The target is a DUF3126 family protein from Alphaproteobacteria: MLHHLCRRTTKRDEQVKPEEIKKLDAYLKRTFSSTDLSVRALPKQGDTAEVYKGDEFIGTLSKDTEEGELSYHLTVTILDIDLE

The starting antibody Fv, numbered sequentially along its heavy (H:) and light (L:) chains, is: VH: QVQLVESGGGVVRPGRSLRLSCAASGFTLGDYIMNWVRQAPGKGLEWVAYIGKNGYKKYYRDSVKGRFTISRDDSKNTLYLQMNSLRTEDTAVYYCARRYYRKKSPDEMLFGLDVWGLGTTVTVSS VL: DIVMTQSPLSLSVTPGEPASISCRSSQSLLSSQGHTFLDWYLQKPGHSPQLLIYLASNRFSGVPDRFSGSGSGTEYTLKISRVEAEDVGVYYCMQSFQKPYTFGQGTKLEIK

In silico complex, binder last:
Amino acid sequence: MLHHLCRRTTKRDEQVKPEEIKKLDAYLKRTFSSTDLSVRALPKQGDTAEVYKGDEFIGTLSKDTEEGELSYHLTVTILDIDLE
Amino acid sequence: QVQLVESGGGVVRPGRSLRLSCAASGFTLGDYIMNWVRQAPGKGLEWVAYIGKNGYKKYYRDSVKGRFTISRDDSKNTLYLQMNSLRTEDTAVYYCARRYYRKKSPDEMLFGLDVWGLGTTVTVSS
Amino acid sequence: DIVMTQSPLSLSVTPGEPASISCRSSQSLLSSQGHTFLDWYLQKPGHSPQLLIYLASNRFSGVPDRFSGSGSGTEYTLKISRVEAEDVGVYYCMQSFQKPYTFGQGTKLEIK
């Protein structure tokens, strides 16, 4: 119990790294056959990146490092107006 | 360079028909929800009709249901309003208007009738 | 139908002074996703309407920052911090929460 001495303890990097952004970007472009899809880092780095088509926001990519497994979750919220 | 230009207005007697056209330039009409809005002389704005991107969803104000038909021909980049059984209260300037909609971020979106045509005048009188 | 009520219906303002226009809806315009479907339009004399404010409080591209929108629930306000001669025209609020879409009656702004 070293909570007062370990306030700055660094865990394994949960941030989405620049190299990961490049790989995710390439993956989405290939998988969806769309050259105008892009993955963008957030200004305040975190475990989340954003996905755009051109300048339109599509969804988020969340990095998941639970239990030593690395995965990314693409979440796309579809509003009723998107269907009209 | 984005522009909407209406045509097809004129002077007609009650019970007659007119077809309004709205030609879009500088953008692809098929990417947008489109609306018709009218303004009677000296009066405020009144929404008339709405058409979805695929043309499947159409909505009308009650006073024009069954008489007016909104349609789009995306190959011609043109919106239409077929107006049948015209009444004197349909007298107005008719505007077409583009619905802009784009998600900008997780919590933020752009929205609204961002492009309006110049209007075309419909006069229904005996 | 959602009734939109504007006040005042007419406003006469000295250049450089503020102006405030109210809009009231007969029901809430707040969606389950947290967006408020209330827009403001200006129709200058002899022109088509133009978008000023969307979703209650967002300025449309190119609209001067002297224009601001606020409000929630059923009450909304458009403010102009320092009125200029180019601001003359009729201001409309519009709800796009449900069909049929409805406008307020309009507020005519004039310069003294």
């Amino acid at each position: 119990m070293l909570h007062h001495l370990c306030r700055r303890t660094t865990k394994r990097d949960e941030q989405v790294k620049p190299e990961e952004i490049k790989k995710l970007d390439a993956y989405l472009k290939r998988t969806f056959s769309s050259t105008d899809l892009s993955v963008r880092a957030l200004p305040k780095q975190g475990d989340t990146a954003e996905v755009y088509k051109g300048d339109e926001f599509i969804g988020t990519l969340s990095k998941d490092t639970e239990e030593g497994e690395l995965s990314y979750h693409l979440t796309v919220t579809i509003l009723d107006i998107d269907l009209e | 360079q984005v522009q909407l230009v209406e045509s097809g207005g004129g002077v007609v007697r009650p019970g007659r028909s007119l077809r309004l056209s709205c030609a879009a330039s500088g953008f692809t009409l098929g990417d947008y929800i489109m609306n018709w809005v009218r303004q009677a002389p000296g009066k405020g704005l009144e929404w008339v009709a709405y058409i979805g991107k695929n043309g499947y969803k159409k909505y009308y104000r009650d006073s024009v249901k069954g008489r007016f038909t909104i349609s789009r021909d995306d190959s011609k980049n043109t919106l239409y309003l077929q107006m049948n059984s015209l009444r004197t209260e349909d007298t107005a300037v008719y505007y077409c208007a583009r619905r802009y909609y784009r998600k900008k971020s997780p919590d933020e979106m752009l929205f609204g009738l961002d492009v309006w045509g110049l209007g075309t005048t419909v006069t229904v009188s005996s | 139908d959602i009734v939109m009520t504007q006040s005042p219906l007419s406003l006469s303002v000295t250049p450089g002074e503020p102006a405030s226009i109210s809009c009231r809806s007969s029901q809430s315009l707040l969606s389950s996703q947290g967006h408020t479907f209330l827009d403001w339009y200006l129709q200058k004399p002899g022109h088509s309407p133009q978008l000023l404010i969307y979703l209650a409080s967002n300025r449309f591209s190119g609209v001067p920052d002297r224009f601001s929108g606020s409000g929630s629930g059923t009450e909304y306000t458009l403010k102009i911090s320092r009125v200029e001669a180019e601001d003359v025209g009729v201001y409309y609020c519009m709800q796009s929460f449900q069909k049929p879409y409805t406008f307020g009656q309009g507020t005519k702004l004039e310069i003294k």

All structures and binding changes here are computed predictions for each variant, not measurements.

When H:Arg102Met is introduced into the starting design, predicted binding improves. The arginine, in CDR-H3, lies against Glu56 on a target strand without forming a salt bridge. Methionine keeps that contact and also reaches target Asp55, while H:Arg99 settles against target Ile81. Despite the acidic neighbours, packing seems to matter more here than charge. This candidate becomes the parent sequence.

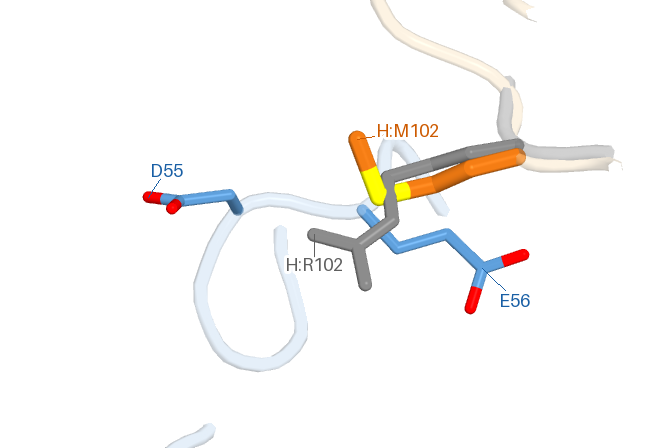
H:Arg102Met beside target Asp55 and Glu56, with the old side chain gray, the new one orange and target residues blue. The close-ups each come from a single predicted structure, whose polar contacts are dashed; the text counts only contacts that most of the models share.

The modelled affinity of the candidate with H:Ile33Phe and H:Lys57Ile, set against the parent sequence, comes out about even. In CDR-H1, phenylalanine spans target Ile81 and Glu84, where isoleucine meets only Glu84. In CDR-H2, H:Ile57 firms up a glancing contact with Glu84. H:Arg99 loses Ile81, however, which may offset these gains, and neither mutation is kept.

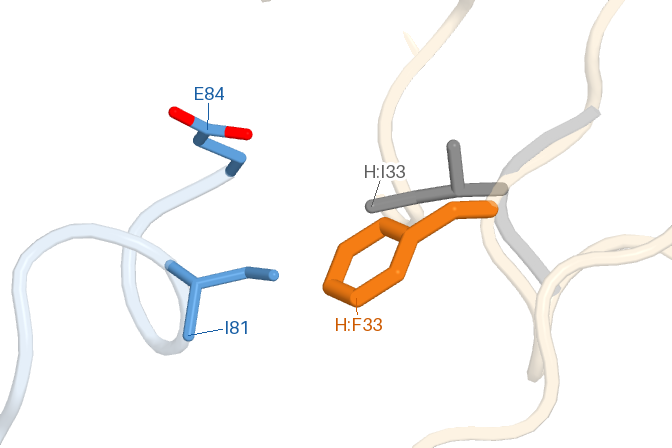
H:Ile33Phe with target Ile81 and Glu84.

Pairing H:Tyr59Asn with H:Met102Asn is expected to leave the antibody far less able to bind. H:59 only grazes target Glu84 with either residue. The visible damage is in CDR-H3, where the short, polar asparagine scarcely reaches target Asp55 and Glu56, and H:Lys103 comes off target Leu79. That points toward H:102, although the two mutations are not separated.

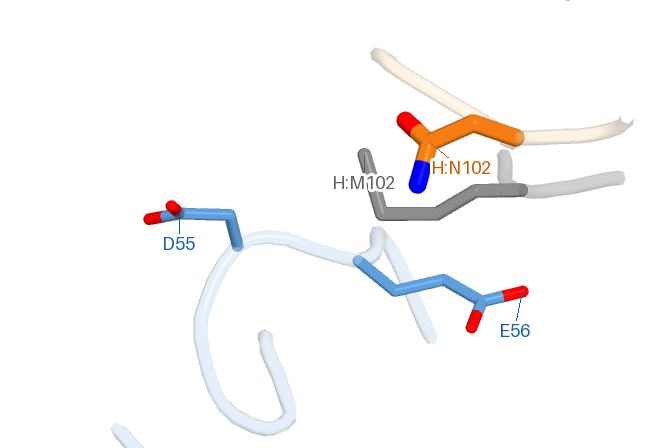
H:Met102Asn with target Asp55 and Glu56.

Compared with the parent sequence, the candidate carrying H:Lys103Arg shows essentially no change in predicted affinity. Both residues pair backbone to backbone with target Phe57, hydrogen-bond to the Thr77 backbone, lie against Leu79 and form a salt bridge with Asp82. Either long, positive side chain apparently serves. An extra salt bridge from H:Arg99 to target Glu84 brings no clear benefit, and lysine stays.

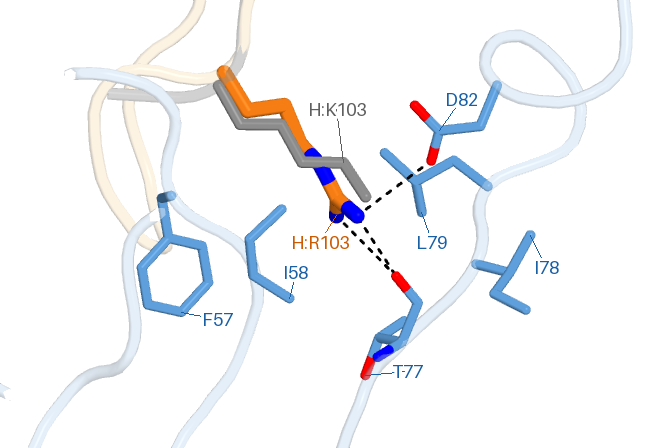
H:Lys103Arg among target Phe57, Thr77, Leu79 and Asp82.

When H:Tyr101Leu and H:Lys104Trp enter the parent sequence together, predicted binding declines sharply. In the parent, the tyrosine rests on target Ile81 and Asp82 and hydrogen-bonds to the latter, while the H:Lys104 backbone bonds to target Tyr52. The variant cannot be placed reliably on the target, so there are no new contacts to interpret. Losing the tyrosine, adding the bulky tryptophan or both could be responsible.

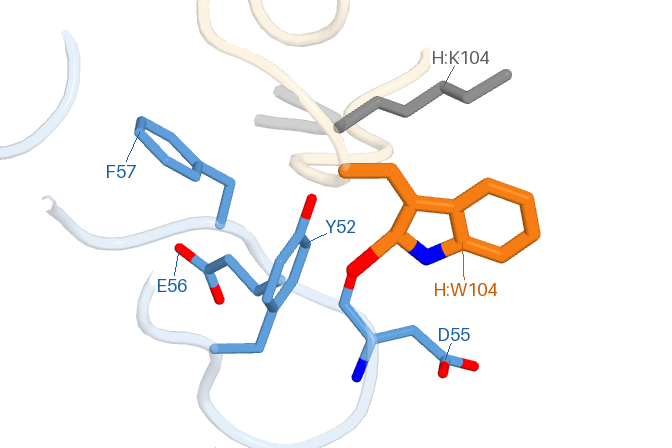
H:Lys104Trp with target Tyr52, Asp55, Glu56 and Phe57.

The computed affinity of H:Tyr101Val alone comes out far behind that of the parent sequence. Valine still touches target Ile81 but gives up both the packing and the hydrogen bond with Asp82. Nearby, H:Ile33 replaces H:Arg99 against Ile81, and H:Lys103 loses target Leu79. A small hydrophobic residue seems unable to cover this helical patch as tyrosine does.

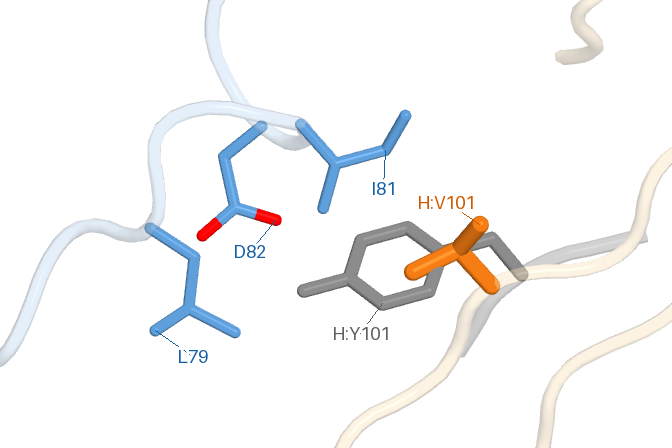
H:Tyr101Val with target Leu79, Ile81 and Asp82.

H:Tyr101Arg is predicted to leave the antibody less able to bind. Arginine reaches both of the tyrosine's target partners, lying on Ile81 and forming a salt bridge with Asp82, which may explain why it costs less than valine. H:Tyr59 gains a hydrogen bond to target Glu84, while H:Lys103 again loses Leu79. Complementary charge appears to be an incomplete substitute for the ring and its hydroxyl, so tyrosine remains.

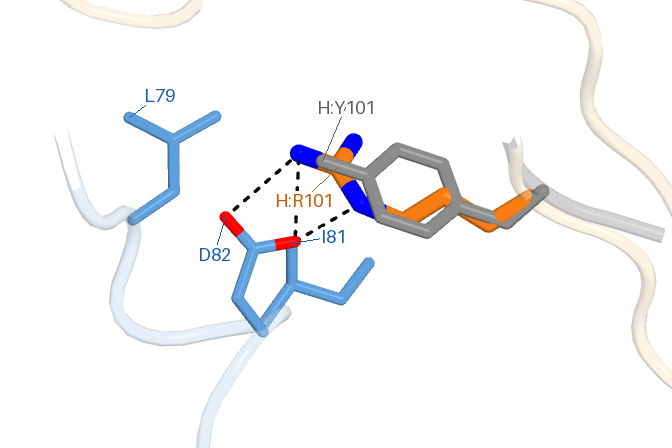
H:Tyr101Arg with target Leu79, Ile81 and Asp82.

Relative to the parent sequence, the candidate carrying H:Lys57Thr and H:Pro106Tyr shows a gain in predicted affinity. In CDR-H3, proline sits against target Glu50 and Phe57. Tyrosine keeps Phe57, extends to target Leu5 and Leu42, and makes a backbone hydrogen bond to Glu50, plausibly through the amide hydrogen that proline lacks. In CDR-H2, threonine closes on target Glu84, and H:Asn54 gains hydrogen bonds to that residue's backbone. H:Ile33 shifts from Glu84 to Ile81, H:Arg99 leaves Ile81, and L:Lys99 loses its salt bridge to Glu84. Either mutation could supply the benefit, and both are carried forward.

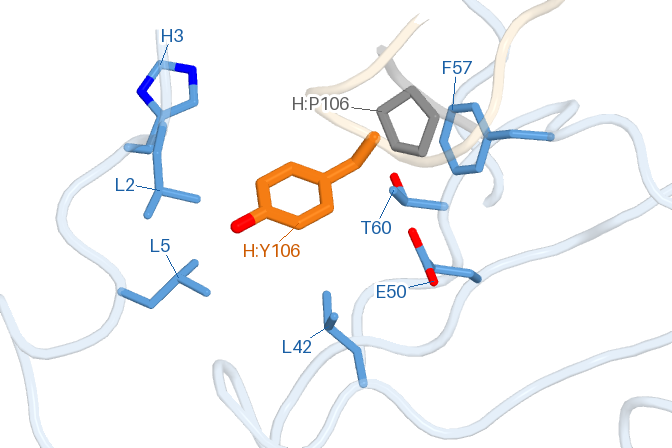
H:Pro106Tyr among target Leu5, Leu42, Glu50 and Phe57.

When H:Thr57Ile is introduced into this new parent sequence, modelled binding declines. Isoleucine still contacts target Glu84, and H:Ile33 and L:Lys99 even recover their contacts with it, but H:Asn54 loses its packing and hydrogen bonds there. The smaller, polar threonine may let CDR-H2 sit better around this last residue of the target chain, and it is retained.

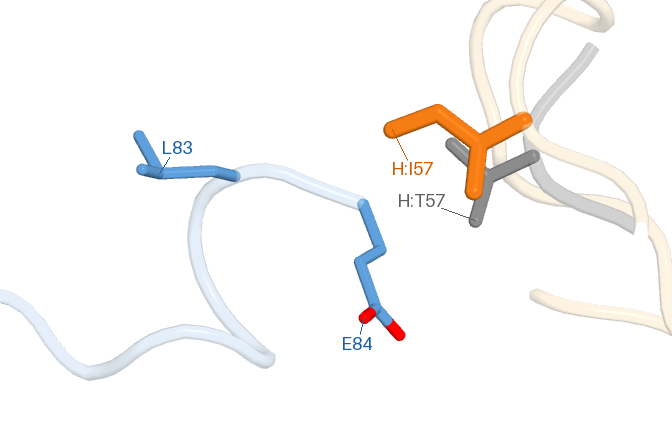
H:Thr57Ile with target Leu83 and Glu84.

The predicted affinity of the candidate combining H:Arg99Leu and L:Gly34Leu comes out ahead of the parent sequence. By now H:Arg99, at the base of CDR-H3, has no stable target contact, and leucine merely brushes target Ile81. L:34, in CDR-L1, makes no persistent contact before or after. The salt bridge from L:Lys99 to target Glu84 returns, but contacts at the mutated sites do not explain the gain, which may come from loop shape. Both mutations join the parent sequence.

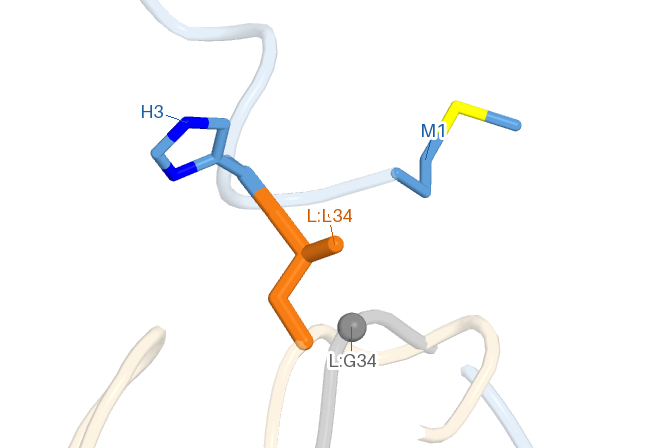
L:Gly34Leu with target Met1 and His3.

Together, H:Tyr50Ile and L:Gln33Ser are expected to weaken binding. The CDR-H2 tyrosine lies against target Glu84 and hydrogen-bonds to it, whereas isoleucine hardly reaches it, and H:Asn54 lets go of Glu84 too. Serine preserves the glutamine's contact with target Leu79, which H:Lys103 now also touches. The loosened hold on Glu84 is the likelier cause, though neither mutation is tested alone.

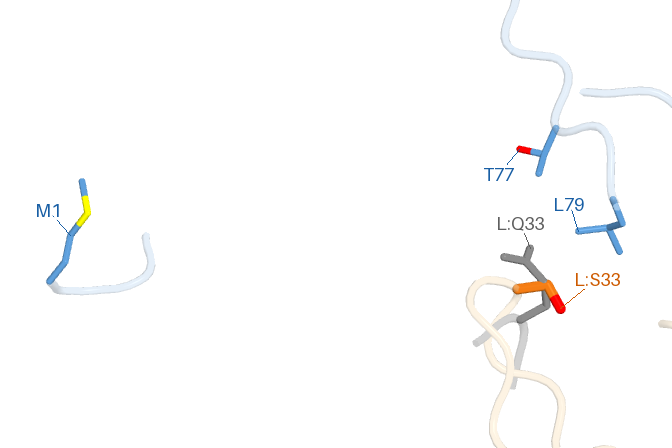
L:Gln33Ser with target Met1, Thr77 and Leu79.

Against the parent sequence, the candidate carrying H:Tyr106Met shows little change in computed affinity. Methionine retains the packing with target Leu42 and Phe57 and the backbone hydrogen bond to Glu50, so an aromatic ring seems unnecessary. It also touches target Thr60, and H:Asp107 forms a salt bridge with target Lys44, without evident advantage. Tyrosine stays.

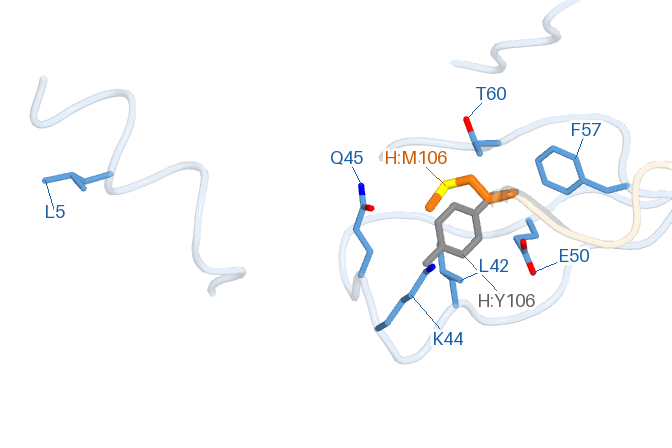
H:Tyr106Met among target Leu42, Lys44, Glu50, Phe57 and Thr60.

When H:Leu99Val and H:Tyr106Pro are introduced, predicted binding falls. Valine loses the leucine's faint contact with target Ile81. Proline still meets target Glu50 and Phe57 but forfeits Leu42 and the backbone hydrogen bond, and H:Lys103 trades its packing on Phe57 for target Leu79. This fits a preference for a larger residue with a free amide at H:106, although valine may share the cost.

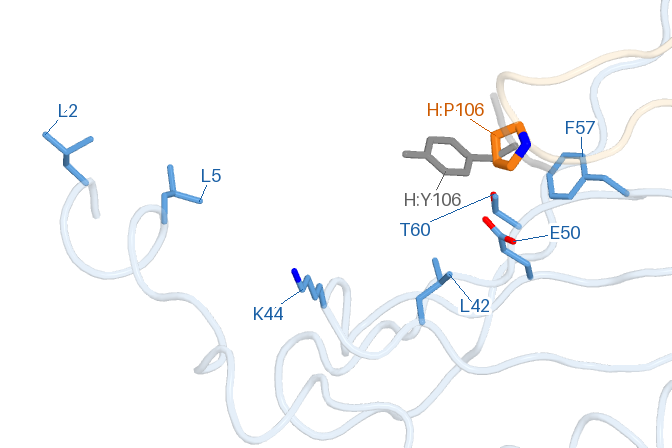
H:Tyr106Pro among target Leu42, Glu50 and Phe57.

The modelled affinity of H:Tyr59Phe comes out level with the parent sequence. Either ring only skims target Glu84 from CDR-H2, and no other contact changes. The hydroxyl looks dispensable at this peripheral site, but the mutation is not adopted.

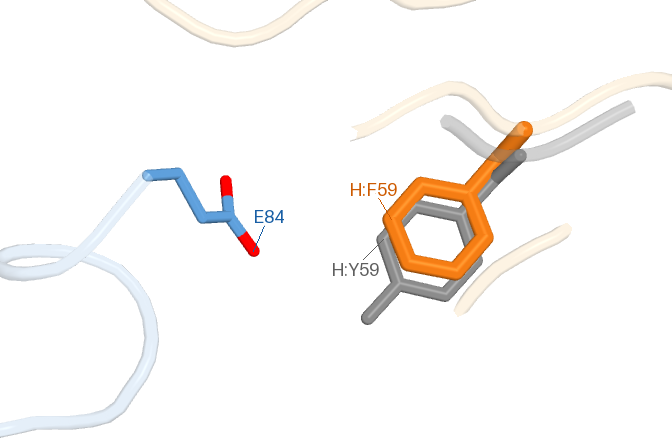
H:Tyr59Phe with target Glu84.

H:Ile33Tyr is predicted to leave the antibody about as able to bind as before. Tyrosine keeps the isoleucine's contact with target Ile81, adds a hydrogen bond to its backbone and reaches Glu84. The richer contacts bring no clear gain, perhaps because burying a hydroxyl costs about what its bond returns. Isoleucine remains.

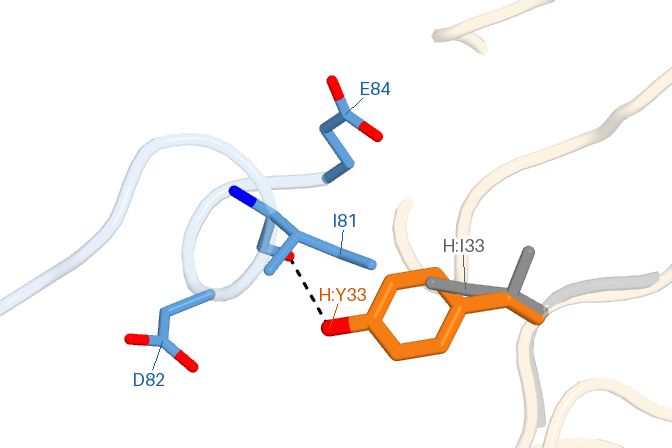
H:Ile33Tyr with target Ile81, Asp82 and Glu84.

Compared with the parent sequence, the candidate carrying H:Asn54Asp and H:Ser105Tyr shows a large loss of predicted affinity. Aspartate keeps the packing and main-chain pairing with target Glu84 but loses the asparagine's side-chain hydrogen bonds to the backbone of Leu83 and Glu84. The L:Lys99 salt bridge also breaks. In CDR-H3, serine and tyrosine alike only graze target Glu50, Tyr52 and Phe57, so the contacts at H:105 reveal little.

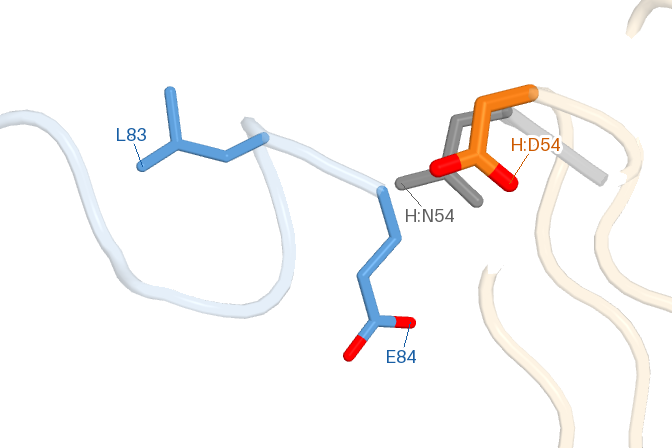
H:Asn54Asp with target Leu83 and Glu84.

When H:Asn54Asp is introduced by itself, predicted binding holds roughly steady. The same side-chain hydrogen bonds disappear, while packing and main-chain pairing with target Glu84 persist, so those side-chain bonds seem expendable. This implicates H:Ser105Tyr, alone or in combination with the aspartate, in the preceding loss, possibly because the loop cannot accommodate its bulk. The parent sequence keeps asparagine.

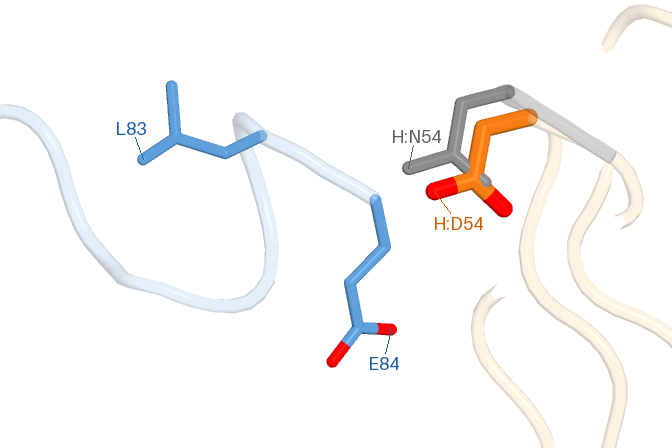
H:Asn54Asp as a single mutation, beside target Leu83 and Glu84.

The best candidate of the series carries H:Lys57Thr, H:Arg99Leu, H:Arg102Met, H:Pro106Tyr and L:Gly34Leu. It has a confidently modelled interface and is predicted to bind far better than the starting design.

Its sequence is: VH: QVQLVESGGGVVRPGRSLRLSCAASGFTLGDYIMNWVRQAPGKGLEWVAYIGKNGYTKYYRDSVKGRFTISRDDSKNTLYLQMNSLRTEDTAVYYCARLYYMKKSYDEMLFGLDVWGLGTTVTVSS VL: DIVMTQSPLSLSVTPGEPASISCRSSQSLLSSQLHTFLDWYLQKPGHSPQLLIYLASNRFSGVPDRFSGSGSGTEYTLKISRVEAEDVGVYYCMQSFQKPYTFGQGTKLEIK

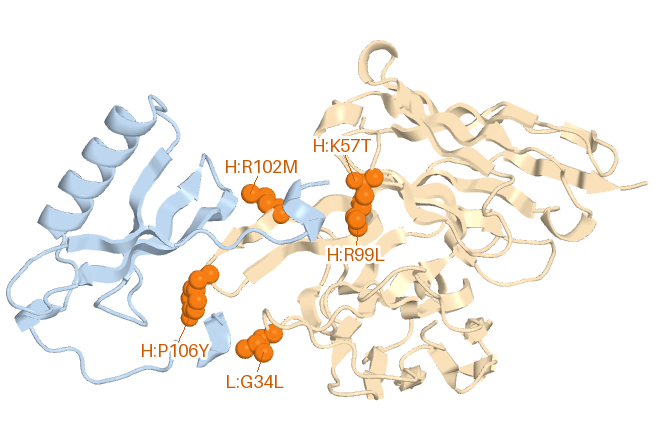
The final complex, with the target pale blue, the antibody pale orange and side chains that differ from the start as orange spheres.

The predictions favor a binder whose CDR-H3 bridges the target's strand residues around Phe57 and its helical Ile81 and Asp82. That means tyrosine at H:101, methionine at H:102 to pack along target Asp55 and Glu56, and lysine or arginine at H:103 to pair with Asp82. At H:106, tyrosine or methionine covers target Leu42 and Phe57 while the backbone bonds to Glu50. H:Lys104 adds a backbone bond to target Tyr52, H:Ile33 and H:Phe111 cover Ile81, and L:Gln33 meets Leu79.

The other anchor is target Glu84, held by H:Tyr50, H:Thr57, the backbones of H:Lys53 and H:Asn54, and the positive charge of L:Lys99. The leucines at H:99 and L:34 are favored as a pair, for reasons the contacts leave unclear.

The predictions argue against valine or arginine at H:101 and against exchanging threonine for isoleucine at H:57. With less certainty, because they come from paired mutations, they also disfavor asparagine at H:102, proline at H:106, isoleucine at H:50 and bulky aromatics at H:104 or H:105. Extra salt bridges or hydrogen bonds do not reliably improve predicted binding, and preserving close packing and backbone pairing at both anchors appears to matter more.